Reading the terpredoxin surface: what a nanobody needs at this site

The most distinctive residue at this site is a tryptophan, the only one in the target, sitting on a helix with acidic residues close by. The target is terpredoxin from Pseudomonas, a small iron-sulfur protein that carries electrons. The binder is a nanobody. Every structure here is a computed model, and every change in binding is a model's judgment of those predicted interfaces, not a measurement.

Target, terpredoxin: MPRVVFIDEQSGEYAVDAQDGQSLMEVATQNGVPGIVAECGGSCVCATCRIEIEDAWVEIVGEANPDENDLLQSTGEPMTAGTRLSCQVFIDPSMDGLIVRVPLPA

Starting nanobody: QVQLQESGGGLVQPGGSLRLSCAASGSTLSNSYLGWYRQVPGKERELVATITPDGTPRFADSARGRFTISRGNAKNTVYLQMNNLKPEDTAVYYCWSLPVEESRSITWGQGTQVTVSS

Modelled complex:
């Protein structure tokens, strides 16, 4: 089972076990990671769904498709190559040890 | 409860090399995710390198090709070999560990200063 680390600059680090095929949003909400809640239901853009993939994993996780990019850009917040919606990133075995930053609330 | 202590930092000229060590006490590192972060004053910590319990390394773009991470499980230590150092590598380097046990938090070391200056 891939182990995922969520880093919240204010609340600390949360290491949780994930199953292949789960979204990062599902992993976080099922494990009580603060700053990521299920309010969006995986279908919309909200501050609690936005995450930053650590640079070392961006290549493995892959880039957002155009629809996800449009949603991310609609928030008006700065984007990097690692900016993703947590509901759109799905765990697979190559992601063992994945580190994800939970950004500060807007 | 594991405790981590970094060593090997110091002052080095551009193009030089340093090897950082992080020794653990209180528990073994053999079944832990290990890594190095660095922090420049006034900036957030940034990932440098990680290594899984089975030895798969990952590197930030800034480190790829210049740094190597390795496990010394028999010595309960993780290493960061830094080559071709540049002034922008100047930072406090922290090792960290994440055991595969029930713990949900990362253990951080105290930090070691690396200064790359002409």

The tryptophan is target Trp57. Around it lie Ala56, Ile60 and the acidic Asp55 and Glu59, with Glu54 just before them. A second region is made of strands carrying Arg3, Val5, Glu13 and Ala15, and a loop with Ser94, Asp96 and Gly97 lies close by. In the starting model, binder Tyr33 sits on Arg3, Asp96 and Gly97 and hydrogen-bonds to Asp96. Binder Arg58 covers Trp57 and Ile60, while the third loop (CDR3) runs along the strands. This design is the first baseline.

1. Trial 1 makes the mutations T50E and T56R, both in CDR2. Thr50 only grazes target Trp57 and Ile99, and Thr56 has no lasting contact. The pair gives a predicted gain and becomes the baseline. Glu50 now hydrogen-bonds to Trp57 and rests on Gly97, while Arg56 forms a salt bridge with Asp96. Elsewhere, binder Leu47 picks up contacts with Glu54 and Ala56, and binder Arg64 pairs with Glu59. Opposite charges meeting at Asp96 probably help, though the two mutations aren't separated.

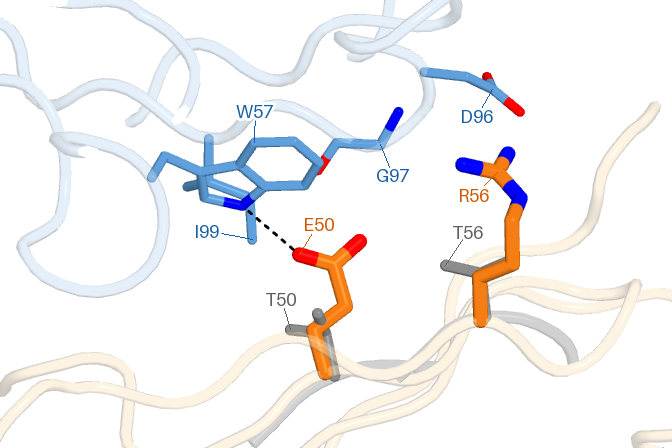
T50E and T56R in close-up, with the old side chains gray, the new ones orange, and target Trp57, Asp96, Gly97 and Ile99 blue. Here and below, any dashes link polar atoms that lie close in one sampled model; some don't hold up in repeat predictions, and the text doesn't count them.

2. Trial 2 moves to CDR3 with R104I and S105Y. Arg104 pairs backbone to backbone with target Ala15, and Ser105 lightly touches Glu13 and Ala15. The double mutant is a poorer predicted binder, so the baseline stays. Ile104 keeps the backbone pairing, Tyr105 makes only a light contact with Glu13, and binder Leu98 even gains contact with Arg3. These contacts don't explain the loss.

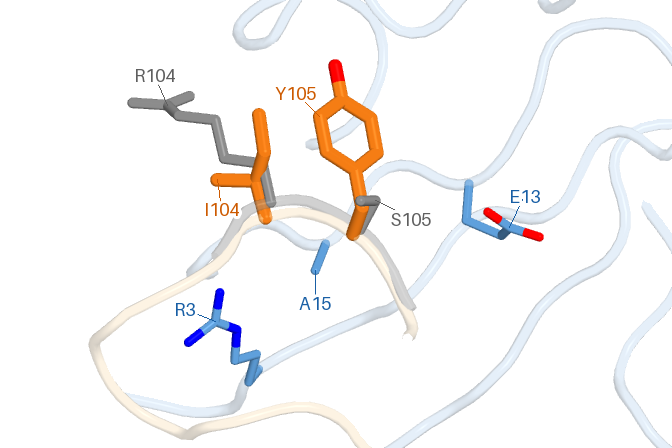
R104I and S105Y beside target Arg3, Glu13 and Ala15.

3. Trial 3 is a single mutation, R58I. Arg58 lies against target Trp57 and Ile60, hydrogen-bonds to the backbone of Ala56 and forms a salt bridge with Glu59. Replacing it is predicted to strengthen binding, and Ile58 joins the baseline. The new side chain gives up the salt bridge and hydrogen bond but nestles against Ala56, Trp57 and Ile60. Binder Arg56 also shifts, now bonding to the backbone of Ser94. The likely reason is that a greasy side chain suits this largely nonpolar patch better than a charged one.

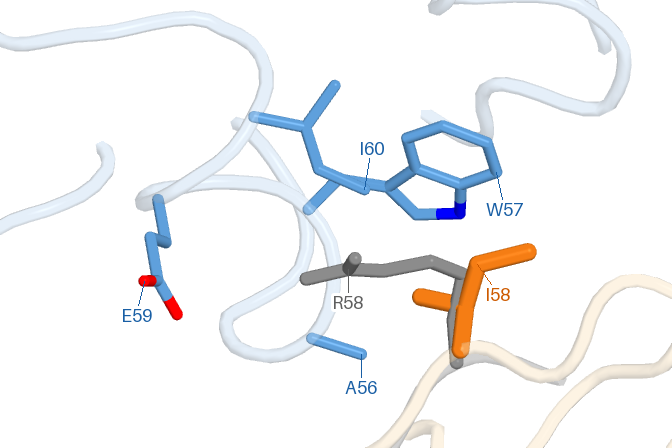
R58I beside target Ala56, Trp57, Glu59 and Ile60.

4. Trial 4 tests S105R alone. Ser105 makes only a faint contact with target Glu13. Predicted binding is essentially unchanged, and the baseline stays. Arg105 grazes Ser11 and Glu13, but no salt bridge appears in the model. Opposite charge nearby seems to count for little here unless the groups actually engage.

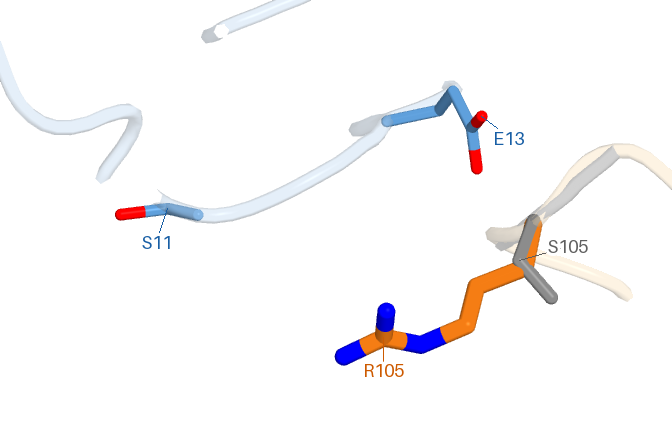
S105R beside target Ser11 and Glu13.

5. Trial 5 combines Y33G, R56K, L98T and S103A. Tyr33 sits on target Arg3, Asp96 and Gly97 with a hydrogen bond to Asp96; Arg56 contacts Ser94; Leu98 covers Ala15; and the backbone of Ser103 bonds to Arg3. Together the four bring a large predicted loss, and the baseline stays. The model gives no trustworthy placement for this variant, so there are no new contacts to read. Glycine has no ring to replace tyrosine's, which may contribute, but the trial can't divide the blame.

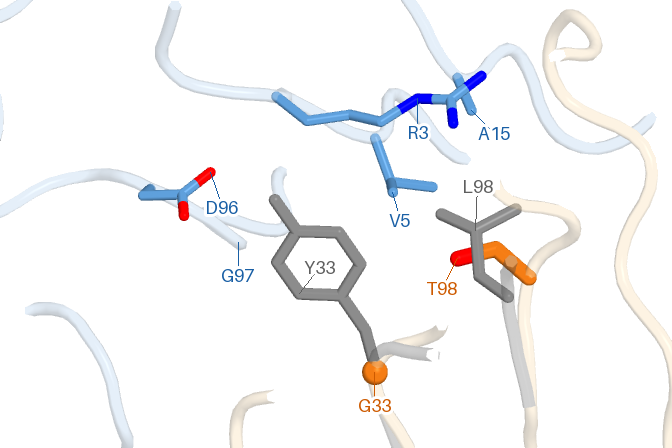
Y33G and L98T, laid onto the earlier design's pose, beside target Arg3, Val5, Ala15, Asp96 and Gly97.

6. Trial 6 pairs E50T with L98V. Glu50 hydrogen-bonds to target Trp57 and rests on it and Gly97, while Leu98 covers Ala15. The combination is predicted to destabilize the complex strongly, so it is dropped. Thr50 now grazes only Ile99, and Val98 leans on Val5 instead of Ala15. Binder Tyr37 also loses its contacts with Glu54. Threonine is shorter than glutamate and probably can't keep hold of Trp57, though L98V may share responsibility.

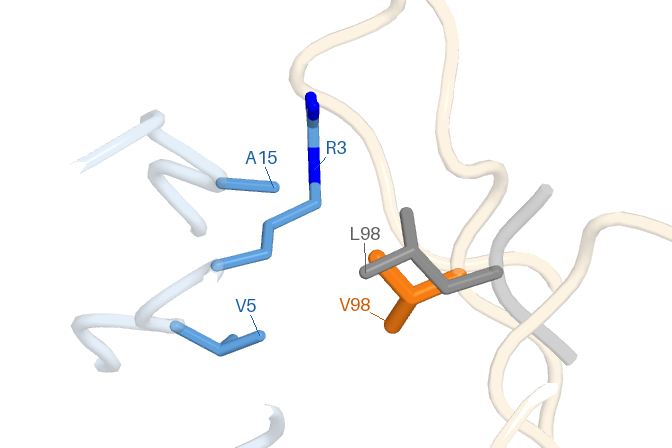
L98V beside target Arg3, Val5 and Ala15.

7. Trial 7 joins E50T to I58R. The outgoing Glu50 holds target Trp57 and Gly97, and Ile58 covers Ala56, Trp57 and Ile60. Again there is a large predicted loss, and the baseline stands. Thr50 makes only slight contact with Trp57 and Ile99. Arg58 regains its hydrogen bond to the backbone of Ala56 and still covers Trp57 and Ile60, but no salt bridge with Glu59 returns. Trial 3 isolates the swap at position 58, so reversing it likely accounts for part of the loss; E50T may add the rest.

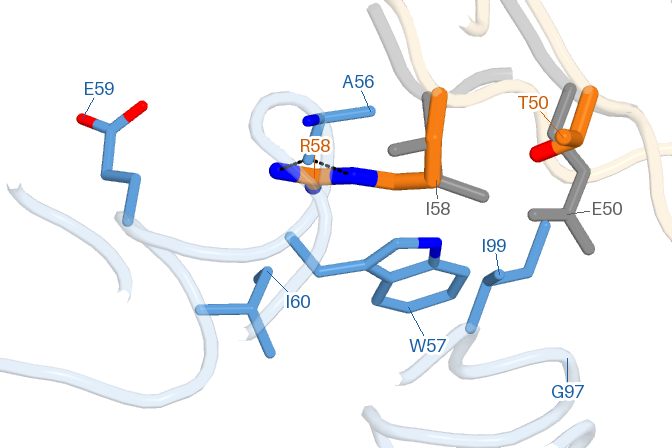
I58R and E50T beside target Ala56, Trp57, Glu59, Ile60, Gly97 and Ile99.

8. Trial 8 makes L98I and S103P. Leu98 rests on target Ala15, and the backbone of Ser103 bonds to Arg3. This is a poorer predicted binder, and the baseline is kept. Ile98 touches both Val5 and Ala15, so greasy contact survives there. Pro103 leans on Arg3 but loses the backbone hydrogen bond, and neighboring Arg104 loses its pairing with Ala15. Proline's rigid ring probably disturbs this stretch of backbone, although L98I came along with it.

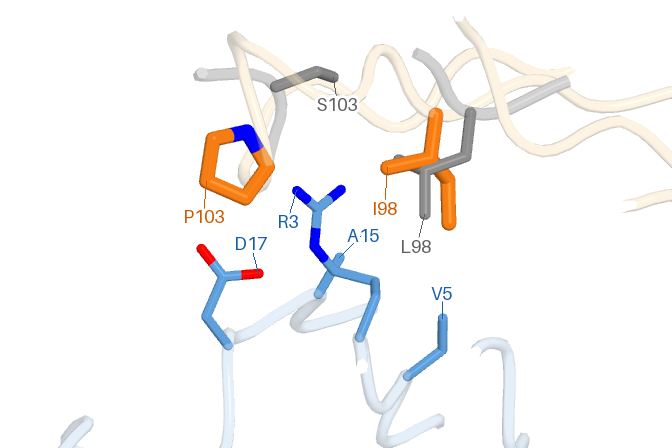
L98I and S103P beside target Arg3, Val5, Ala15 and Asp17.

9. Trial 9 changes four residues: R56L, V100T, S103L and S105E. Arg56 bonds to the backbone of target Ser94, Val100 and Ser103 each give a backbone hydrogen bond to Arg3, and Ser105 brushes Glu13. The set is predicted to weaken binding and isn't carried forward. Leu56, Leu103 and Glu105 have no lasting contact, and Thr100 only skims Arg3. Leucine can't form the side-chain hydrogen bond that arginine makes at position 56, a plausible but unisolated part of the loss.

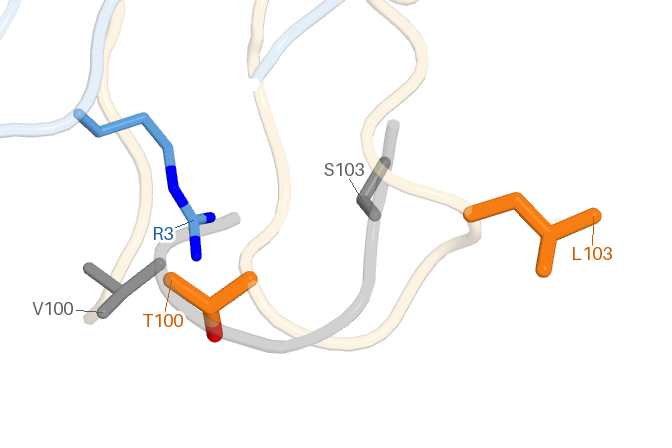
S103L and V100T beside target Arg3.

10. Trial 10 brings R56Y, W96R, L98R and S103F. Arg56 holds target Ser94, Trp96 covers Ile99, Leu98 covers Ala15, and the Ser103 backbone bonds to Arg3. The predicted loss is large, and the baseline stays. The modelled placement is too uncertain to assign new contacts. Putting charged arginines where two greasy side chains met Ile99 and Ala15 is a likely problem, but four mutations moved at once.

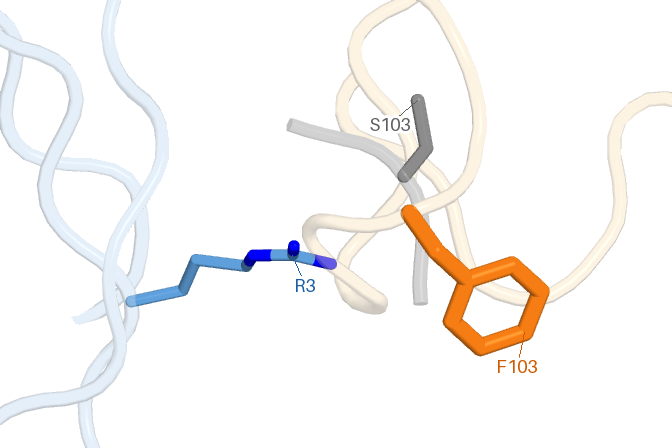
S103F, laid onto the earlier design's pose, beside target Arg3.

11. Trial 11 also changes four CDR3 residues: V100N, S103Q, S105R and I106L. The backbones of Val100 and Ser103 bond to target Arg3, Ser105 grazes Glu13, and Ile106 rests on Val5. Together they make a better predicted binder, which becomes the baseline. Asn100 keeps only a light touch on Arg3, while Gln103 retains its backbone bond. Arg105 now hydrogen-bonds to the backbone of Ser11, and Leu106 covers both Val5 and Glu13. Arginine's length probably helps it reach Ser11. Since S105R alone changed nothing in trial 4, its partners or the combination must matter.

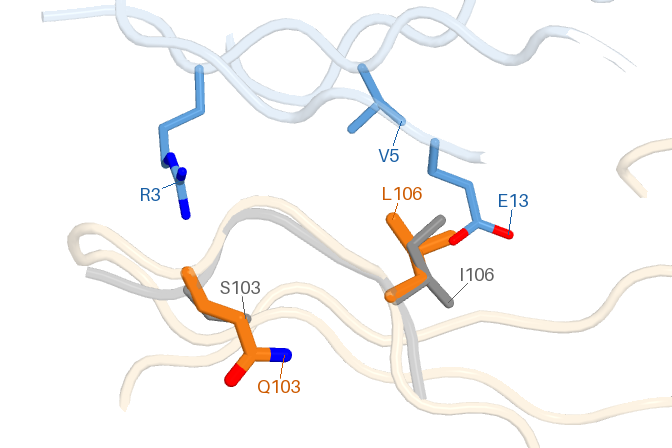
I106L and S103Q beside target Arg3, Val5 and Glu13.

12. Trial 12 returns to position 33 with Y33G, plus N100M. Tyr33 still sits on target Arg3, Asp96 and Gly97 and bonds to Asp96, while Asn100 only skims Arg3. The pair is a far poorer predicted binder, so the baseline holds. Gly33 touches nothing steadily, and Met100 skims Arg3 much as Asn100 did. A few new contacts form around Trp57, Asp96 and Ser94 without rescuing the design. Losing the tyrosine's ring and hydrogen bond is the likeliest cause.

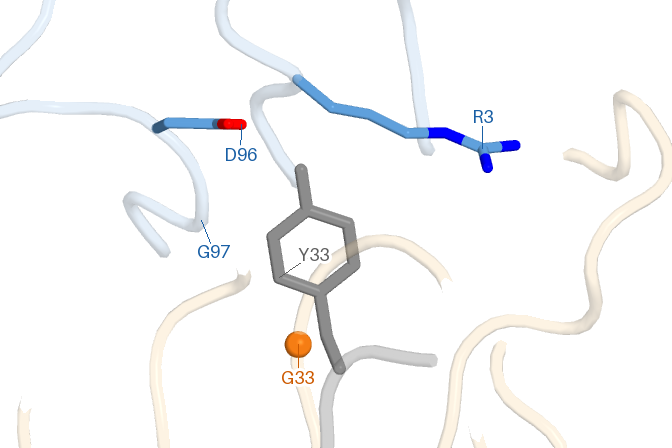
Y33G beside target Arg3, Asp96 and Gly97.

13. Trial 13 combines E50T, I58H, Q103S and L106I. Glu50 holds target Trp57 and Gly97, Ile58 covers Ala56, Trp57 and Ile60, the Gln103 backbone bonds to Arg3, and Leu106 rests on Val5 and Glu13. The outcome is a large predicted loss, and the baseline stays. Ser103 and Ile106 keep those contacts, but Thr50 only grazes Trp57 and Ile99, and His58 reaches Trp57 alone. The losses gather around Trp57, where the more polar histidine is probably a weaker match than isoleucine.

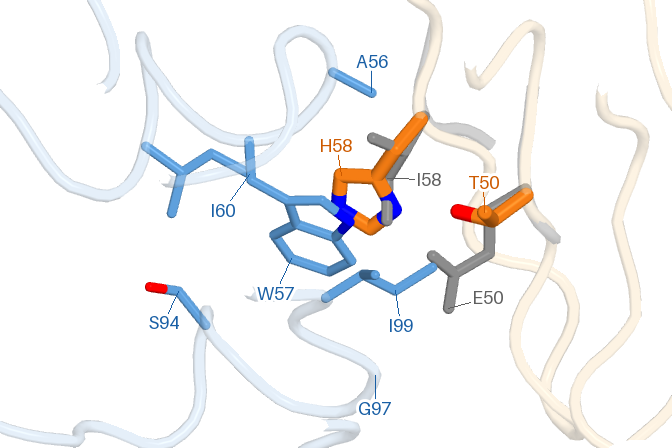
I58H and E50T beside target Ala56, Trp57, Ile60, Ser94, Gly97 and Ile99.

14. Trial 14 is the single mutation F59T. Phe59 has only a slight contact with target Ala56. Predicted binding holds level, and the baseline isn't replaced. Thr59 makes the same slight contact, binder Ala60 gains contact with Ala56, and binder Asp61 is no longer close to the like-charged Asp55. With so little touching the target before or after, a small effect is unsurprising.

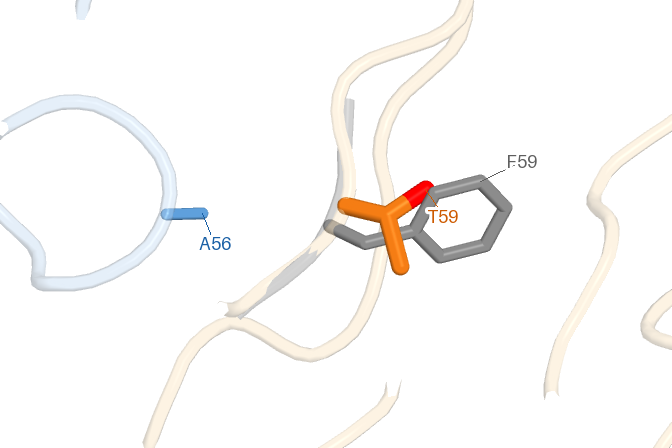
F59T beside target Ala56.

15. Trial 15 makes Q103Y and R105L. The Gln103 backbone bonds to target Arg3, and the Arg105 side chain bonds to the backbone of Ser11. Together they are predicted to destabilize the complex severely, so neither is kept. Tyr103 only skims Arg3 and Ala15, Leu105 rests on Glu13, and binder Arg104 loses its backbone pairing with Ala15. A greasy leucine is probably a poor partner for charged Glu13, though the broader loss of backbone contacts may matter as much.

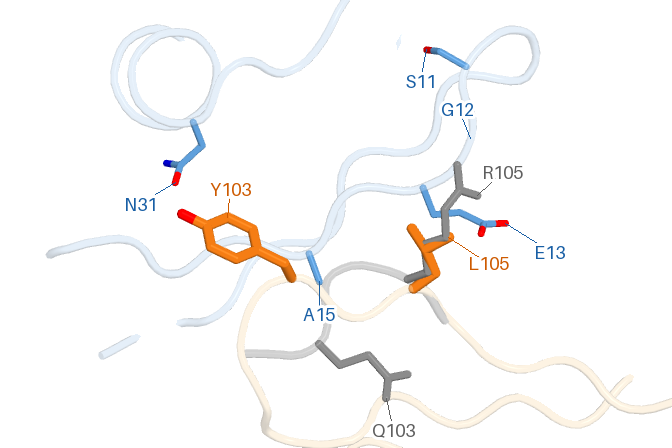
Q103Y and R105L beside target Ser11, Gly12, Glu13, Ala15 and Asn31.

16. Trial 16 pairs T52N with L98Q. Thr52 lightly touches target Asp96, and Leu98 covers Ala15. A large predicted loss follows, and the baseline remains. No reliable placement emerges, so the new contacts are unknown. Polar glutamine is likely a poor stand-in for leucine against Ala15, but T52N isn't ruled out.

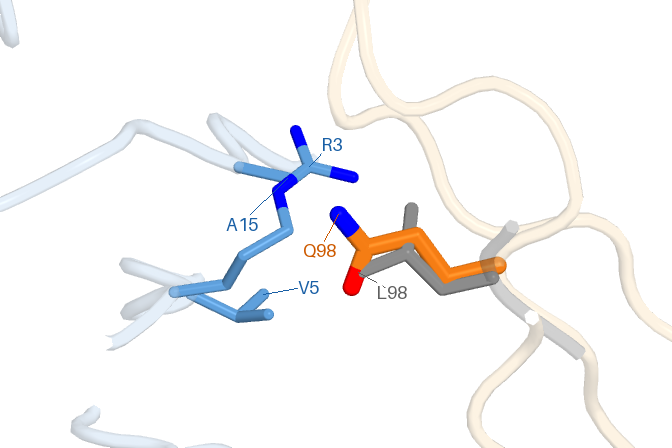
L98Q, laid onto the earlier design's pose, beside target Arg3, Val5 and Ala15.

17. Trial 17 changes T52S, R56I, F59I and R105D. Thr52 brushes target Asp96, Arg56 bonds to the backbone of Ser94, Phe59 brushes Ala56, and Arg105 bonds to the backbone of Ser11. The group is predicted to weaken binding, and the baseline stays. Ser52 and Ile56 have no lasting contact, Ile59 behaves like Phe59, and Asp105 sits close to Glu13. Two negative charges there probably repel, one plausible contribution among four mutations.

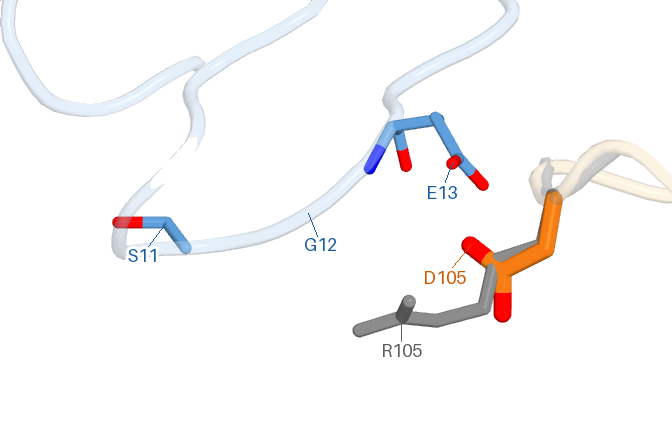
R105D beside target Ser11, Gly12 and Glu13.

18. Trial 18 tests E101D alone. The backbone of Glu101 bonds to target Arg3. The prediction barely moves, and the baseline stays. Asp101 keeps the same backbone bond, and binder Ala60 gains contact with Ala56. Both side chains carry the same charge, which fits the flat result.

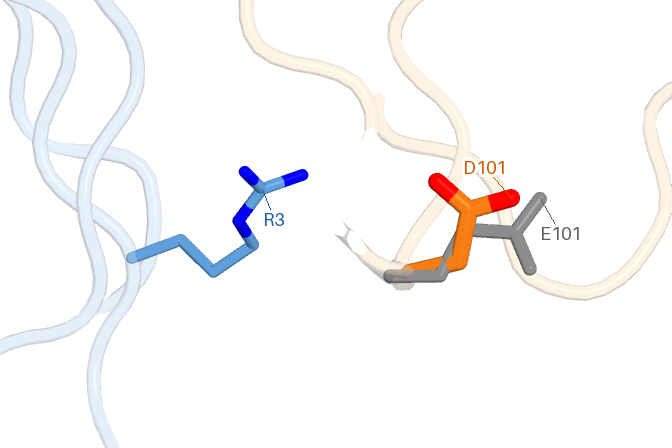
E101D beside target Arg3.

19. Trial 19 makes I58F and F59D. Ile58 covers target Ala56, Trp57 and Ile60, while Phe59 brushes Ala56. The double mutant is a poorer predicted binder and isn't adopted. Phe58 still covers Trp57 and Ile60 but loses Ala56, and Asp59 makes only a slight contact. The bulkier ring may fit this patch less well, though F59D also adds a negative charge near an acidic helix.

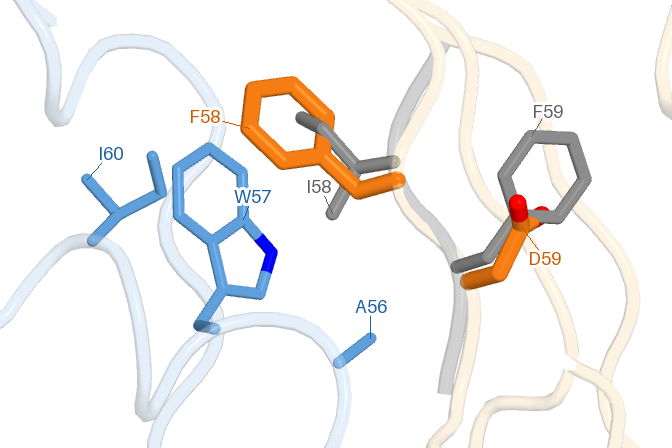
I58F and F59D beside target Ala56, Trp57 and Ile60.

The overall best is therefore the design from trial 11, carrying T50E, T56R, R58I, V100N, S103Q, S105R and I106L. It is a far better predicted binder than the starting nanobody, with moderate confidence in its modelled interface.

Final nanobody: QVQLQESGGGLVQPGGSLRLSCAASGSTLSNSYLGWYRQVPGKERELVAEITPDGRPIFADSARGRFTISRGNAKNTVYLQMNNLKPEDTAVYYCWSLPNEEQRRLTWGQGTQVTVSS

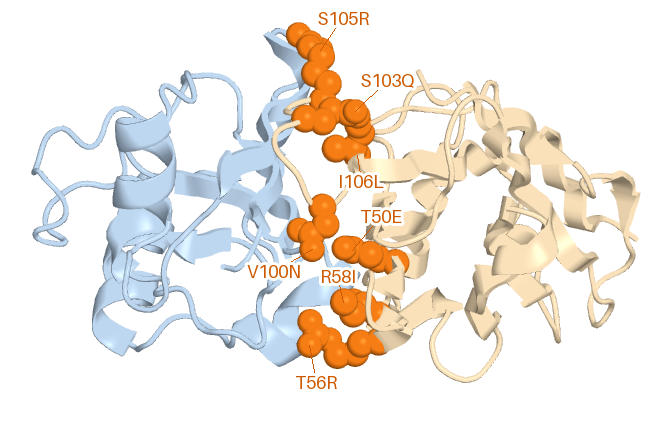
The whole final complex, with the target pale blue, the binder pale orange, and side chains that differ from the start shown as orange spheres.

What does this target want from a binder? Around Trp57, the predictions favor a compact, greasy side chain at position 58. Isoleucine beats arginine in a clean single swap, while histidine and phenylalanine appear only in losing combinations. Glutamate at 50 suits the edge of Trp57, and each return to threonine accompanies a large loss, always with other mutations. Near Ser94 and Asp96, keep Tyr33 for its ring and hydrogen bond, and favor arginine at 56.

Along the strands, keep Trp96 against Ile99 and Leu98 against Ala15. Polar or charged replacements at 98 coincide with large losses, and even valine and isoleucine appear only in losing sets. At 103, protect the backbone bond to Arg3: glutamine and serine keep it, while proline, leucine and tyrosine lose it. Leucine at 106 covers Val5 and Glu13. Arginine at 105 is acceptable and can reach Ser11, whereas acidic residues there are best avoided beside Glu13. Positions 59 and 101 tolerate the single swaps tried, so they look like poor places to seek large gains.